# Side-chain recognition between a minibinder and a DUF3644 protein

The target is a DUF3644 domain-containing protein from Acetobacter.

Target sequence: MTSNAMTNMRLSIGDLTNRPNRAVVQIYTAIELVLKARLFEEHWSLVVAKNPDKDKFDAGDFVSVAFDEACKRLDIVVKDPVPSNAKMSFDALRKIRNKIVHFYTEDMIGDPQVVNNTREVLKEAWNHLHGVIDVTWSKHFHLFKIEIERIESNSMFKR

Starting binder: NDDSEIRFLESLLAELIDIYEDVEEDIDDDGDGDEDQIELLRFLRRLIPAIVEMIVRVIRRQQ

Backbone model:
């Protein structure tokens, strides 16, 4: 198969479907990690799904909270909730990610309207995630310039 | 000893770095990248240091 033919096959229906699916997983994972990090800022036990126990946490023997529980704890325990519009956009993205896990080849391959809708949901969730980091929780995720300059190094990221 | 709290944050950081590298590979394969991929990359460049800062705060709290 020539390089041109392989490029065309990669840019066809499969590439469009695969690219939105990767972005959905990537962005949704970032959202969950942001929620866990925000809960951790309050206390390690808030990231533990059931029966928090410091010895088990120290041993890595625990299950972390899922999306719905994380949002609930931010709302009723931390009193610093995900804004409702952001949560709606994150939930819409989560539903697409769940479809990818269960039905990835059947529901999304080759339908331009599904691909376009997926891109719209991605953009909305991304814009809301940006707003959460920069506005809602800015003091928890805002980088102190001095701290970043002092600890930023390729070695920290390569560990 | 709060090595476990550091390990938890390091696991979050490792996942973010994995996403960052995946996005970079996707952009390189396309040659020009998708607007959403480029914006995600820029976001991760800002988020990763925030998690590193959290790790540093845990280290300082333990000393």
């Amino acid at each position: 198969m020539t390089s041109n033919a392989m490029t065309n096959m990669r840019l066809s229906i499969g590439d469009l479907t695969n690219r939105p699916n990767r972005a959905v997983v990537q962005i949704y994972t970032a959202i969950e990690l942001v929620l866990k990090a925000r809960l951790f800022e309050e206390h390690w036990s808030l990231v533990v799904a059931k029966n928090p126990d410091k010895d088990k946490f120290d041993a890595g023997d625990f299950v972390s909270v899922a999306f719905d529980e994380a949002c609930k704890r931010l709302d009723i325990v931390v009193k610093d909730p995900v804004p409702s519009n952001a949560k709606m956009s994150f939930d819409a993205l989560r539903k697409i990610r769940n479809k990818i896990v269960h039905f990835y080849t059947e529901d999304m391959i080759g339908d331009p309207q599904v691909v376009n809708n997926t891109r719209e949901v991605l953009k909305e969730a991304w814009n809301h995630l940006h707003g959460v980091i920069d506005v809602t929780w800015s003091k928890h995720f805002h980088l102190f310039k001095i701290e970043i300059e002092r600890i930023e190094s390729n070695s920290m990221f390569k560990r | 000893n709060d090595d476990s709290e550091i390990r938890f944050l390091e696991s979050l950081l490792a996942e973010l770095i994995d996403i960052y590298e995946d996005v970079e590979e996707d952009i390189d394969d396309d040659g020009d990248g998708d607007e959403d991929q480029i914006e995600l990359l820029r976001f991760l460049r800002r988020l990763i240091p925030a998690i590193v800062e959290m790790i540093v705060r845990v280290i300082r709290r333990q000393q």

All structures and effects described here come from computation, and none has been measured in an experiment.

## The second helix near the target's Trp126 and Phe141

Round 1 puts aspartate in place of Phe43, which lies on the binder's second helix against the target's Trp126, Leu129, His130 and Ile133. Predicted binding is weaker, and no reliable bound arrangement emerges. A small carboxylate is probably ill suited to this largely nonpolar surface, where it would lose hydration with little in return.

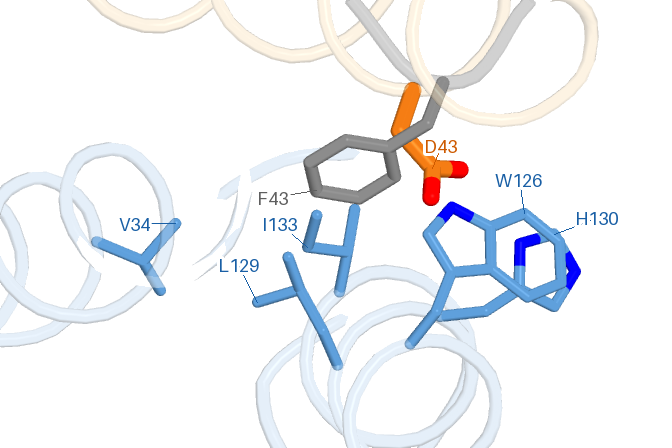
Aspartate (orange) in place of Phe43 (gray), with the target's Trp126, Leu129, His130 and Ile133 (blue). The close-ups each come from a single predicted structure, whose polar contacts are dashed; a bond that most other predictions lack is treated as absent in the text.

Round 2 tries methionine in place of Glu39, which rests against the target's Trp126. The calculation finds little difference, and the starting design remains the parent sequence. Methionine touches the same tryptophan, suggesting that either long side chain can serve and that the charge is dispensable.

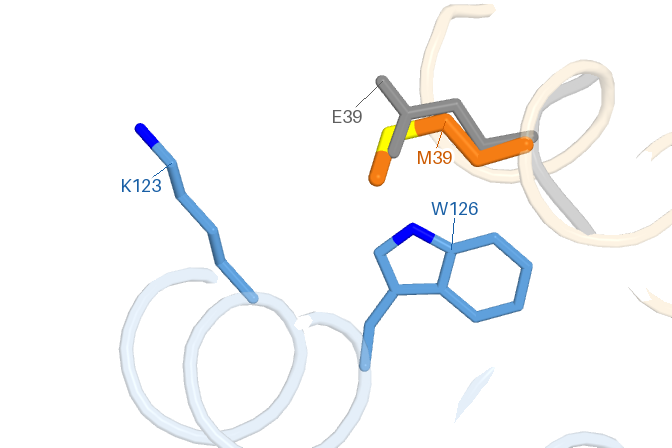
Methionine in place of Glu39, with the target's Lys123 and Trp126.

Round 3 has leucine in place of Phe43, the ring that meets the target's surface from Trp126 to Ile133. The variant is a poorer predicted binder and cannot be placed on the target with confidence. Since leucine is also nonpolar, this site seems to need the size or flat face of the ring as well.

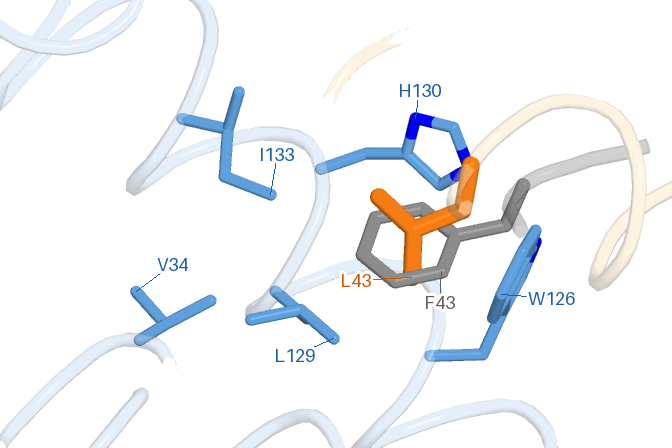
Leucine in place of Phe43, with the target's Trp126, Leu129, His130 and Ile133.

One helical turn along, round 4 sets asparagine in place of Leu47, which contacts the target's Val34 and Phe141. The calculation disfavors it and leaves the binding geometry uncertain. An amide probably lacks hydrogen-bond partners between these hydrophobic side chains. The parent sequence is still the starting design.

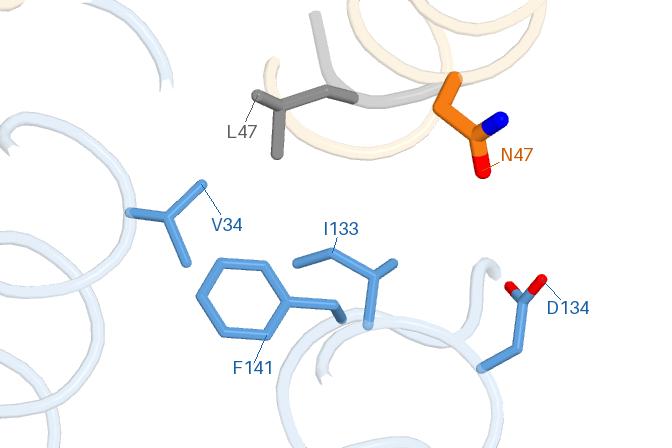
Asparagine in place of Leu47, overlaid on the parent complex, with the target's Val34 and Phe141.

## Where both helices meet the target's Gln26 to Glu41

Round 5 introduces leucine in place of Ile19, a first-helix residue lying against the target's Gln26 and Thr29. Predicted binding is much stronger, and the variant becomes the parent sequence. Leucine keeps both contacts and reaches the target's Ala30. Nearby, the binder's Asp22 gains a salt bridge to the target's Arg22 and a hydrogen bond to Gln26, while the binder's Leu12 trades the target's Leu33 for Lys36. Moving the side-chain branch one carbon outward may let the helix seat more closely.

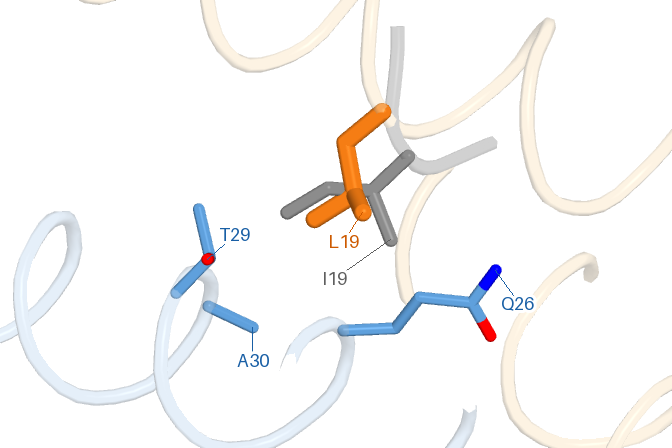
Leucine in place of Ile19, with the target's Gln26, Thr29 and Ala30.

In round 6, phenylalanine stands in place of Ala50, whose methyl group touches the target's Phe141. This design is expected to be a stronger binder and is carried forward. The ring spans the target's Ala37, Glu41, His140 and Phe141, apparently filling space that alanine leaves empty. The binder shifts, and its Met54 exchanges the target's Phe141 for Phe40.

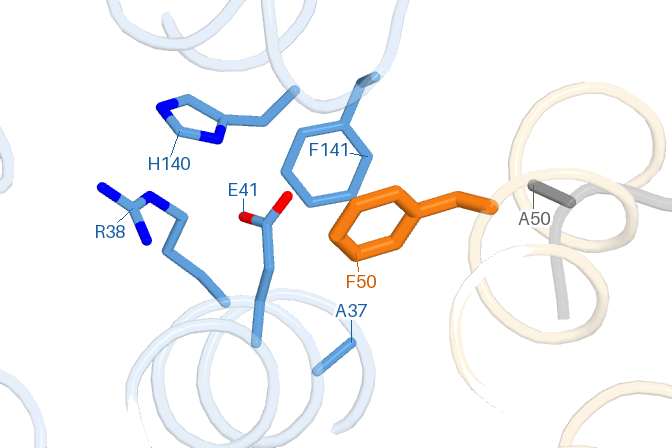
Phenylalanine in place of Ala50, with the target's Ala37, Glu41, His140 and Phe141.

Round 7 tests leucine in place of Phe50, with its contacts to those same target residues. The calculation strongly disfavors the mutation, so phenylalanine stays. Leucine reaches only Phe141, as alanine does, which suggests that a broad ring is needed to bridge the site.

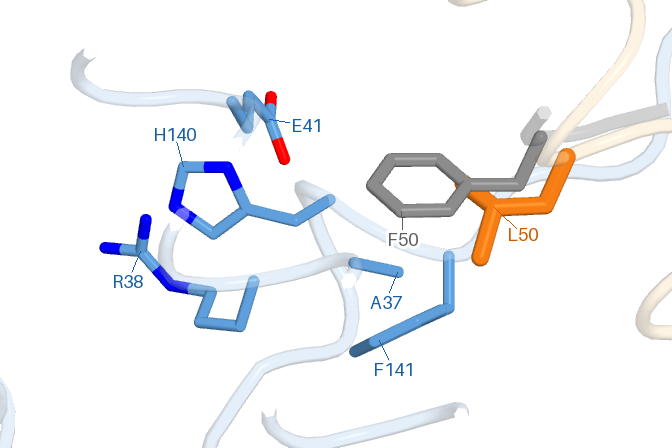
Leucine in place of Phe50, with the target's Ala37, Glu41, His140 and Phe141.

Round 8 uses alanine in place of Leu9, which leans from the first helix onto the target's Phe40. The result is a much poorer predicted binder, and leucine is retained. Alanine still touches Phe40, and new contacts even appear with the target's Phe157 and Arg159. The contacts alone do not explain the loss, though a methyl group would cover less of the ring.

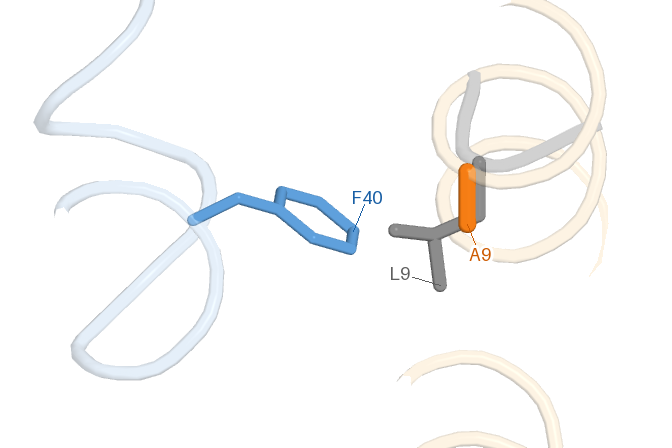
Alanine in place of Leu9, with the target's Phe40.

## The second helix and the target's C-terminal region

Round 9 puts alanine in place of Pro49, which sits within the second helix against the target's Leu143. The mutation is favored by the calculation and joins the parent sequence. Alanine contacts the target's Ile151, and the binder's Ile17, Tyr20 and Asp28 engage the target's Met156, Phe157 and Arg159, respectively, although some packing around the target's Ala37, Glu41 and Trp44 is lost. Proline cannot donate a backbone hydrogen bond, so alanine may allow a more regular helix that presents these residues better.

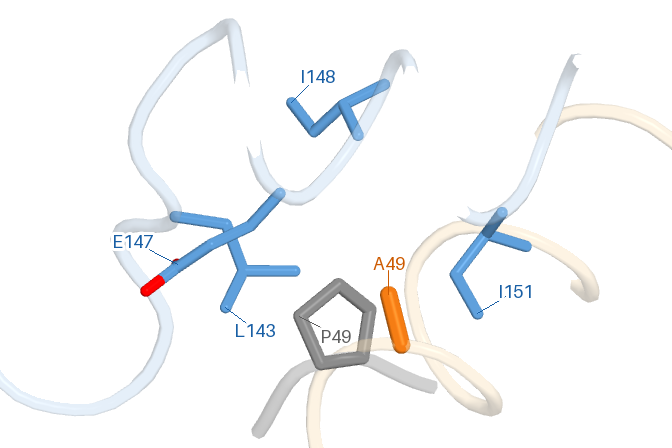
Alanine in place of Pro49, with the target's Leu143 and Ile151.

Round 10 brings aspartate in place of Glu39, which by now only grazes the target's Trp126. Predicted binding is far weaker, and glutamate stays. Aspartate makes the same marginal contact, while the binder's Ala49 and Met54 lose the target's Ile151 and Phe40. Local contacts offer no explanation. Aspartate forms helices less readily than glutamate or the tolerated methionine, so the cost may lie in the binder's own structure.

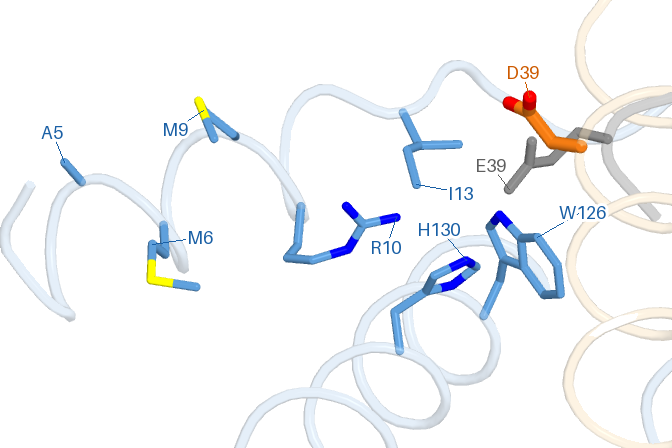
Aspartate in place of Glu39, with the target's Trp126 and His130 among the surrounding residues.

Round 11 combines phenylalanine in place of Leu12 with glutamine in place of Arg45. The leucine touches the target's Lys36, and the arginine lies against the target's Ile151 and Phe157, hydrogen-bonding to the latter's backbone. The pair is strongly disfavored by the calculation and is dropped. Phe12 adds contacts with the target's Leu33 and Ala37, but Gln45 touches only the target's Ile148, and the binder loses packing against Met156, Phe157 and Arg159. A looser hold on that end of the target is a plausible cause, though either mutation could be responsible.

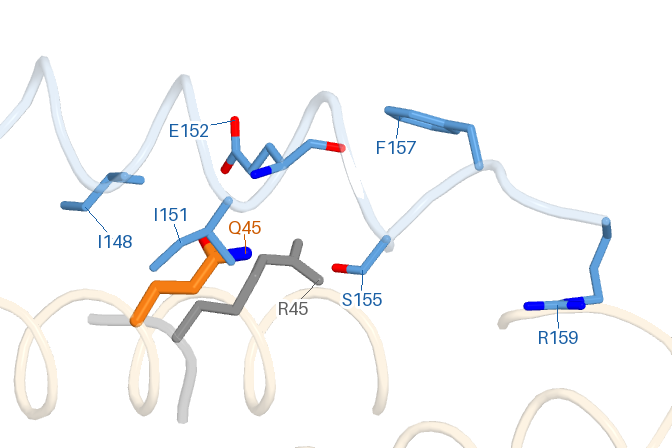
Glutamine in place of Arg45, with the target's Ile148, Ile151 and Phe157.

## Polar contacts along the binder

Round 12 pairs phenylalanine in place of Asp22 with glutamate in place of Asp34. Asp22 has polar bonds to the target's Arg22 and Gln26, whereas Asp34 just brushes the target's Leu16, Thr17 and Asn18. This variant is expected to be a much weaker binder and is set aside. Phe22 lies against Gln26 without either bond, and Glu34 finds no lasting partner. Losing the salt bridge and hydrogen bond probably matters, but the two mutations are not tested separately.

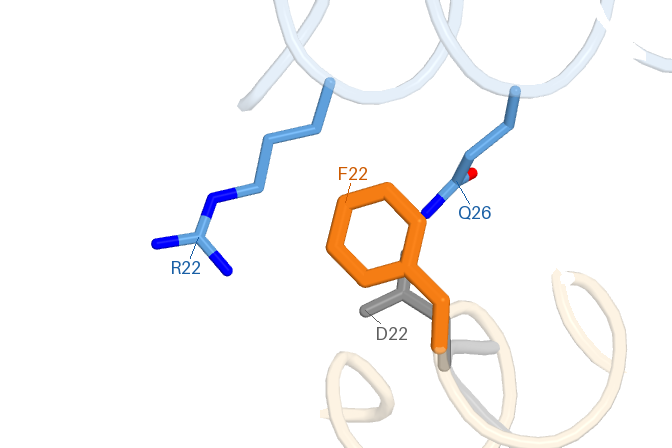
Phenylalanine in place of Asp22, with the target's Arg22 and Gln26.

Round 13 has histidine in place of Asn1, at the binder's tip and in faint contact with the target's Lys54 and Asp58. Predicted binding is essentially unchanged, so the parent sequence stands. Histidine is equally peripheral, and a new hydrogen bond from the binder's Ser4 to Lys54 brings no evident benefit.

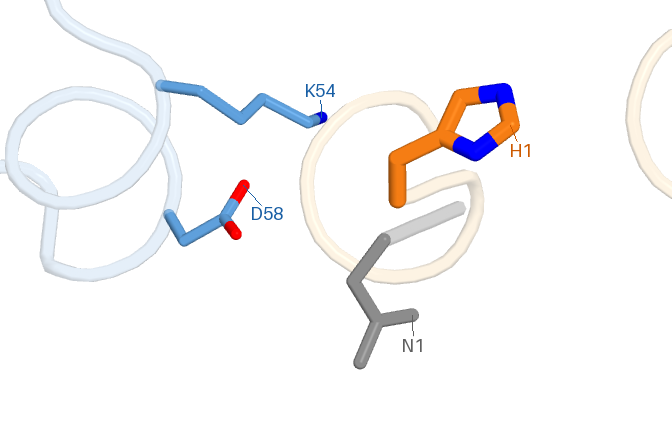
Histidine in place of Asn1, with the target's Lys54 and Asp58.

Round 14 introduces lysine in place of Arg45 and methionine in place of Ile51. The arginine engages the target's Ile151 and Phe157, while the isoleucine scarcely reaches the target's Ala37. A far poorer predicted binder results, with no dependable bound structure, and neither mutation is kept. Lysine preserves the charge but lacks arginine's flat, hydrogen-bonding guanidinium group. That may matter, or methionine may disturb packing within the binder.

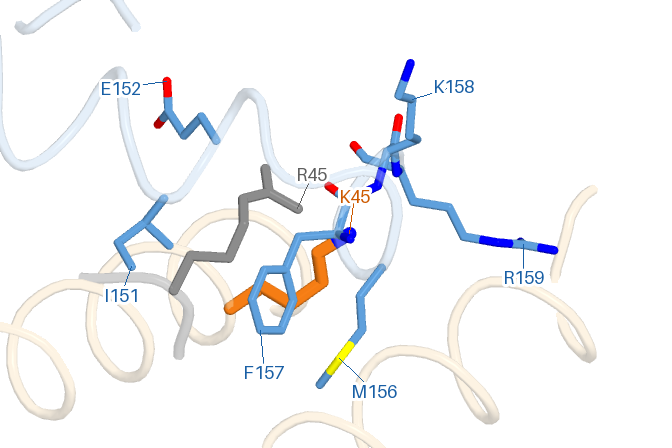
Lysine in place of Arg45, overlaid on the parent complex, with the target's Ile151 and Phe157.

Round 15 puts glycine in place of Ser4 and arginine in place of Glu53. The serine contacts the target's Phe57 and hydrogen-bonds to Asp58, and the glutamate lies near the target's similarly charged Glu147. Predicted binding is stronger, and both mutations enter the parent sequence. Gly4 bonds to Asp58 through its backbone. Arg53 forms a salt bridge with Glu147 and hydrogen bonds to the backbone of the target's His140 and His142. The binder's Arg45 also pairs with the target's Glu152, while contacts with Arg159 lapse. Turning repulsion into attraction is an appealing explanation, although glycine's share is unknown.

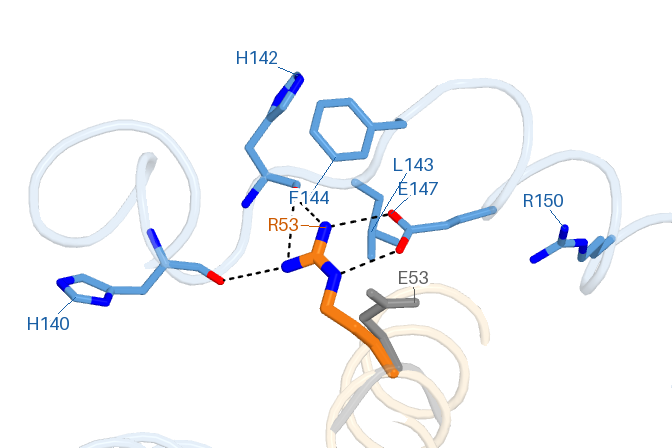
Arginine in place of Glu53, with the target's His140, His142 and Glu147.

## Arginines and leucines on the two helices

Round 16 sets methionine in place of both Leu44 and Arg45. The leucine hardly meets the target's Ala30, while the arginine contacts the target's Phe157 and pairs with Glu152. The calculation disfavors this design by a wide margin, and it is discarded. Met44 reaches the target's Thr29, but Met45 has no stable contact. The binder shifts, and its Ala49 leaves the target's Leu143 and Ile151. Every replacement of Arg45 accompanies a large predicted loss, suggesting an anchoring role, though each comes with a second mutation.

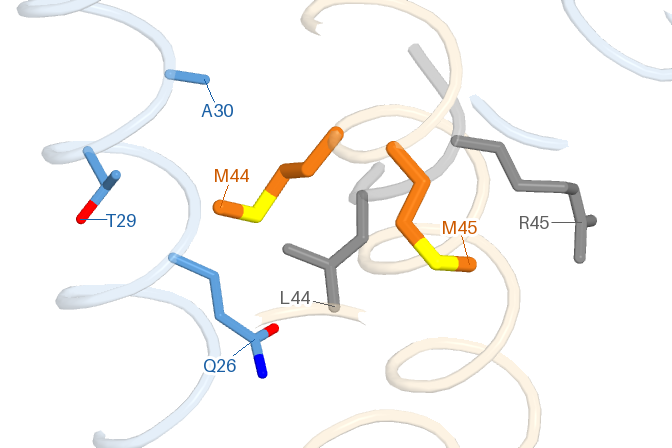
Methionine in place of Leu44 and Arg45, with the parent binder overlaid on the new arrangement near the target's Gln26, Thr29 and Ala30.

Round 17 tries lysine in place of Arg7, which hydrogen-bonds to the backbone of the target's Asp58. The variant is neither a better nor a poorer predicted binder, and arginine remains. Lysine only skims Asp58, while the binder gains contacts with the target's Leu16, Thr17 and Arg159. The lost bond may be worth little, or those gains may offset it.

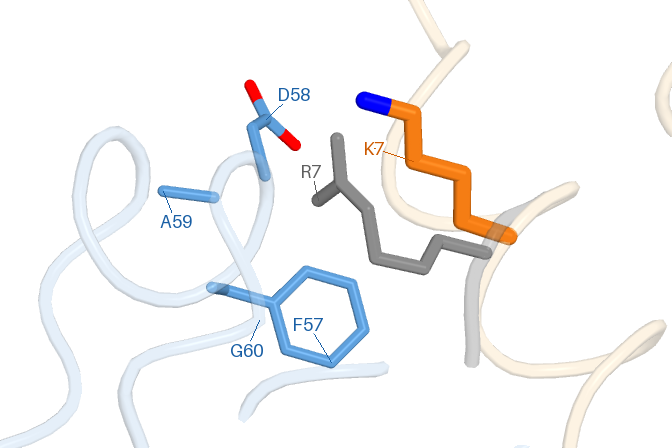
Lysine in place of Arg7, with the target's Phe57 and Asp58.

Round 18 combines alanine in place of Leu16 with glutamine in place of Arg46. The binder's leucine rests on the target's Leu33, and its arginine touches the target's Leu143 and forms a salt bridge with Asp134. Predicted binding stays about level, and the parent sequence is kept. Ala16 nearly loses Leu33, and Gln46 retains only Leu143. The binder's Leu47 picks up Leu33, and its Phe43 moves from the target's Trp126 and His130 toward Val34, so repacking may compensate.

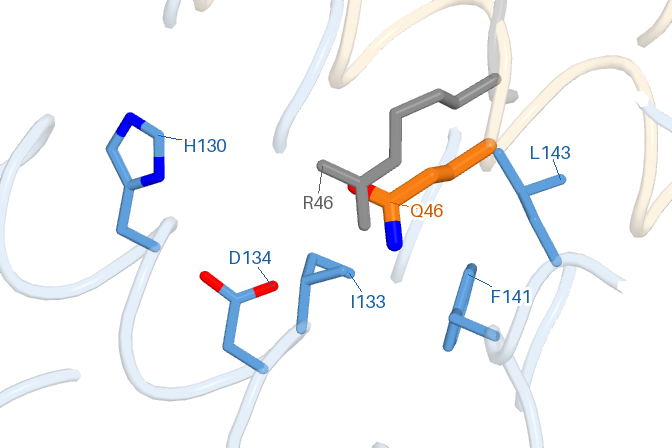
Glutamine in place of Arg46, with the target's Asp134 and Leu143.

## The complex as a whole

The best design comes from round 15 and carries Gly4, Leu19, Ala49, Phe50 and Arg53. It is expected to be a much stronger binder than the starting design, and its interface is modelled with confidence.

Final binder: NDDGEIRFLESLLAELIDLYEDVEEDIDDDGDGDEDQIELLRFLRRLIAFIVRMIVRVIRRQQ

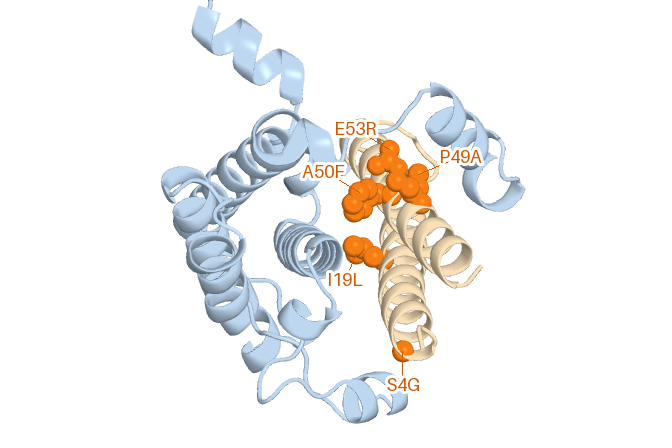
The final complex, with the target in pale blue, the binder in pale orange and the side chains that differ from the start as orange spheres.

The predictions favor aromatic rings at two binder positions: Phe43 against the target's Trp126, Leu129, His130 and Ile133, and Phe50 against its Ala37, His140 and Phe141. Leucine substitutes for neither. It is, however, the preferred residue among those tried at binder position 9 against the target's Phe40, at 19 against Gln26, Thr29 and Ala30, and at 47 against Val34. The binder's Phe8 also packs extensively around the target's Phe40 and Phe57, but is untested.

Around this nonpolar core, the calculations favor complementary charges: the binder's Asp22 facing the target's Arg22, Arg45 facing Glu152, and Arg53 facing Glu147. The evidence for each comes from paired mutations and is therefore less certain. Binder positions 1, 7, 16 and 46 appear more tolerant.

The predictions argue against polar side chains at binder positions 43 and 47, against shortening Leu9, and against proline at 49 or aspartate at 39 within the second helix.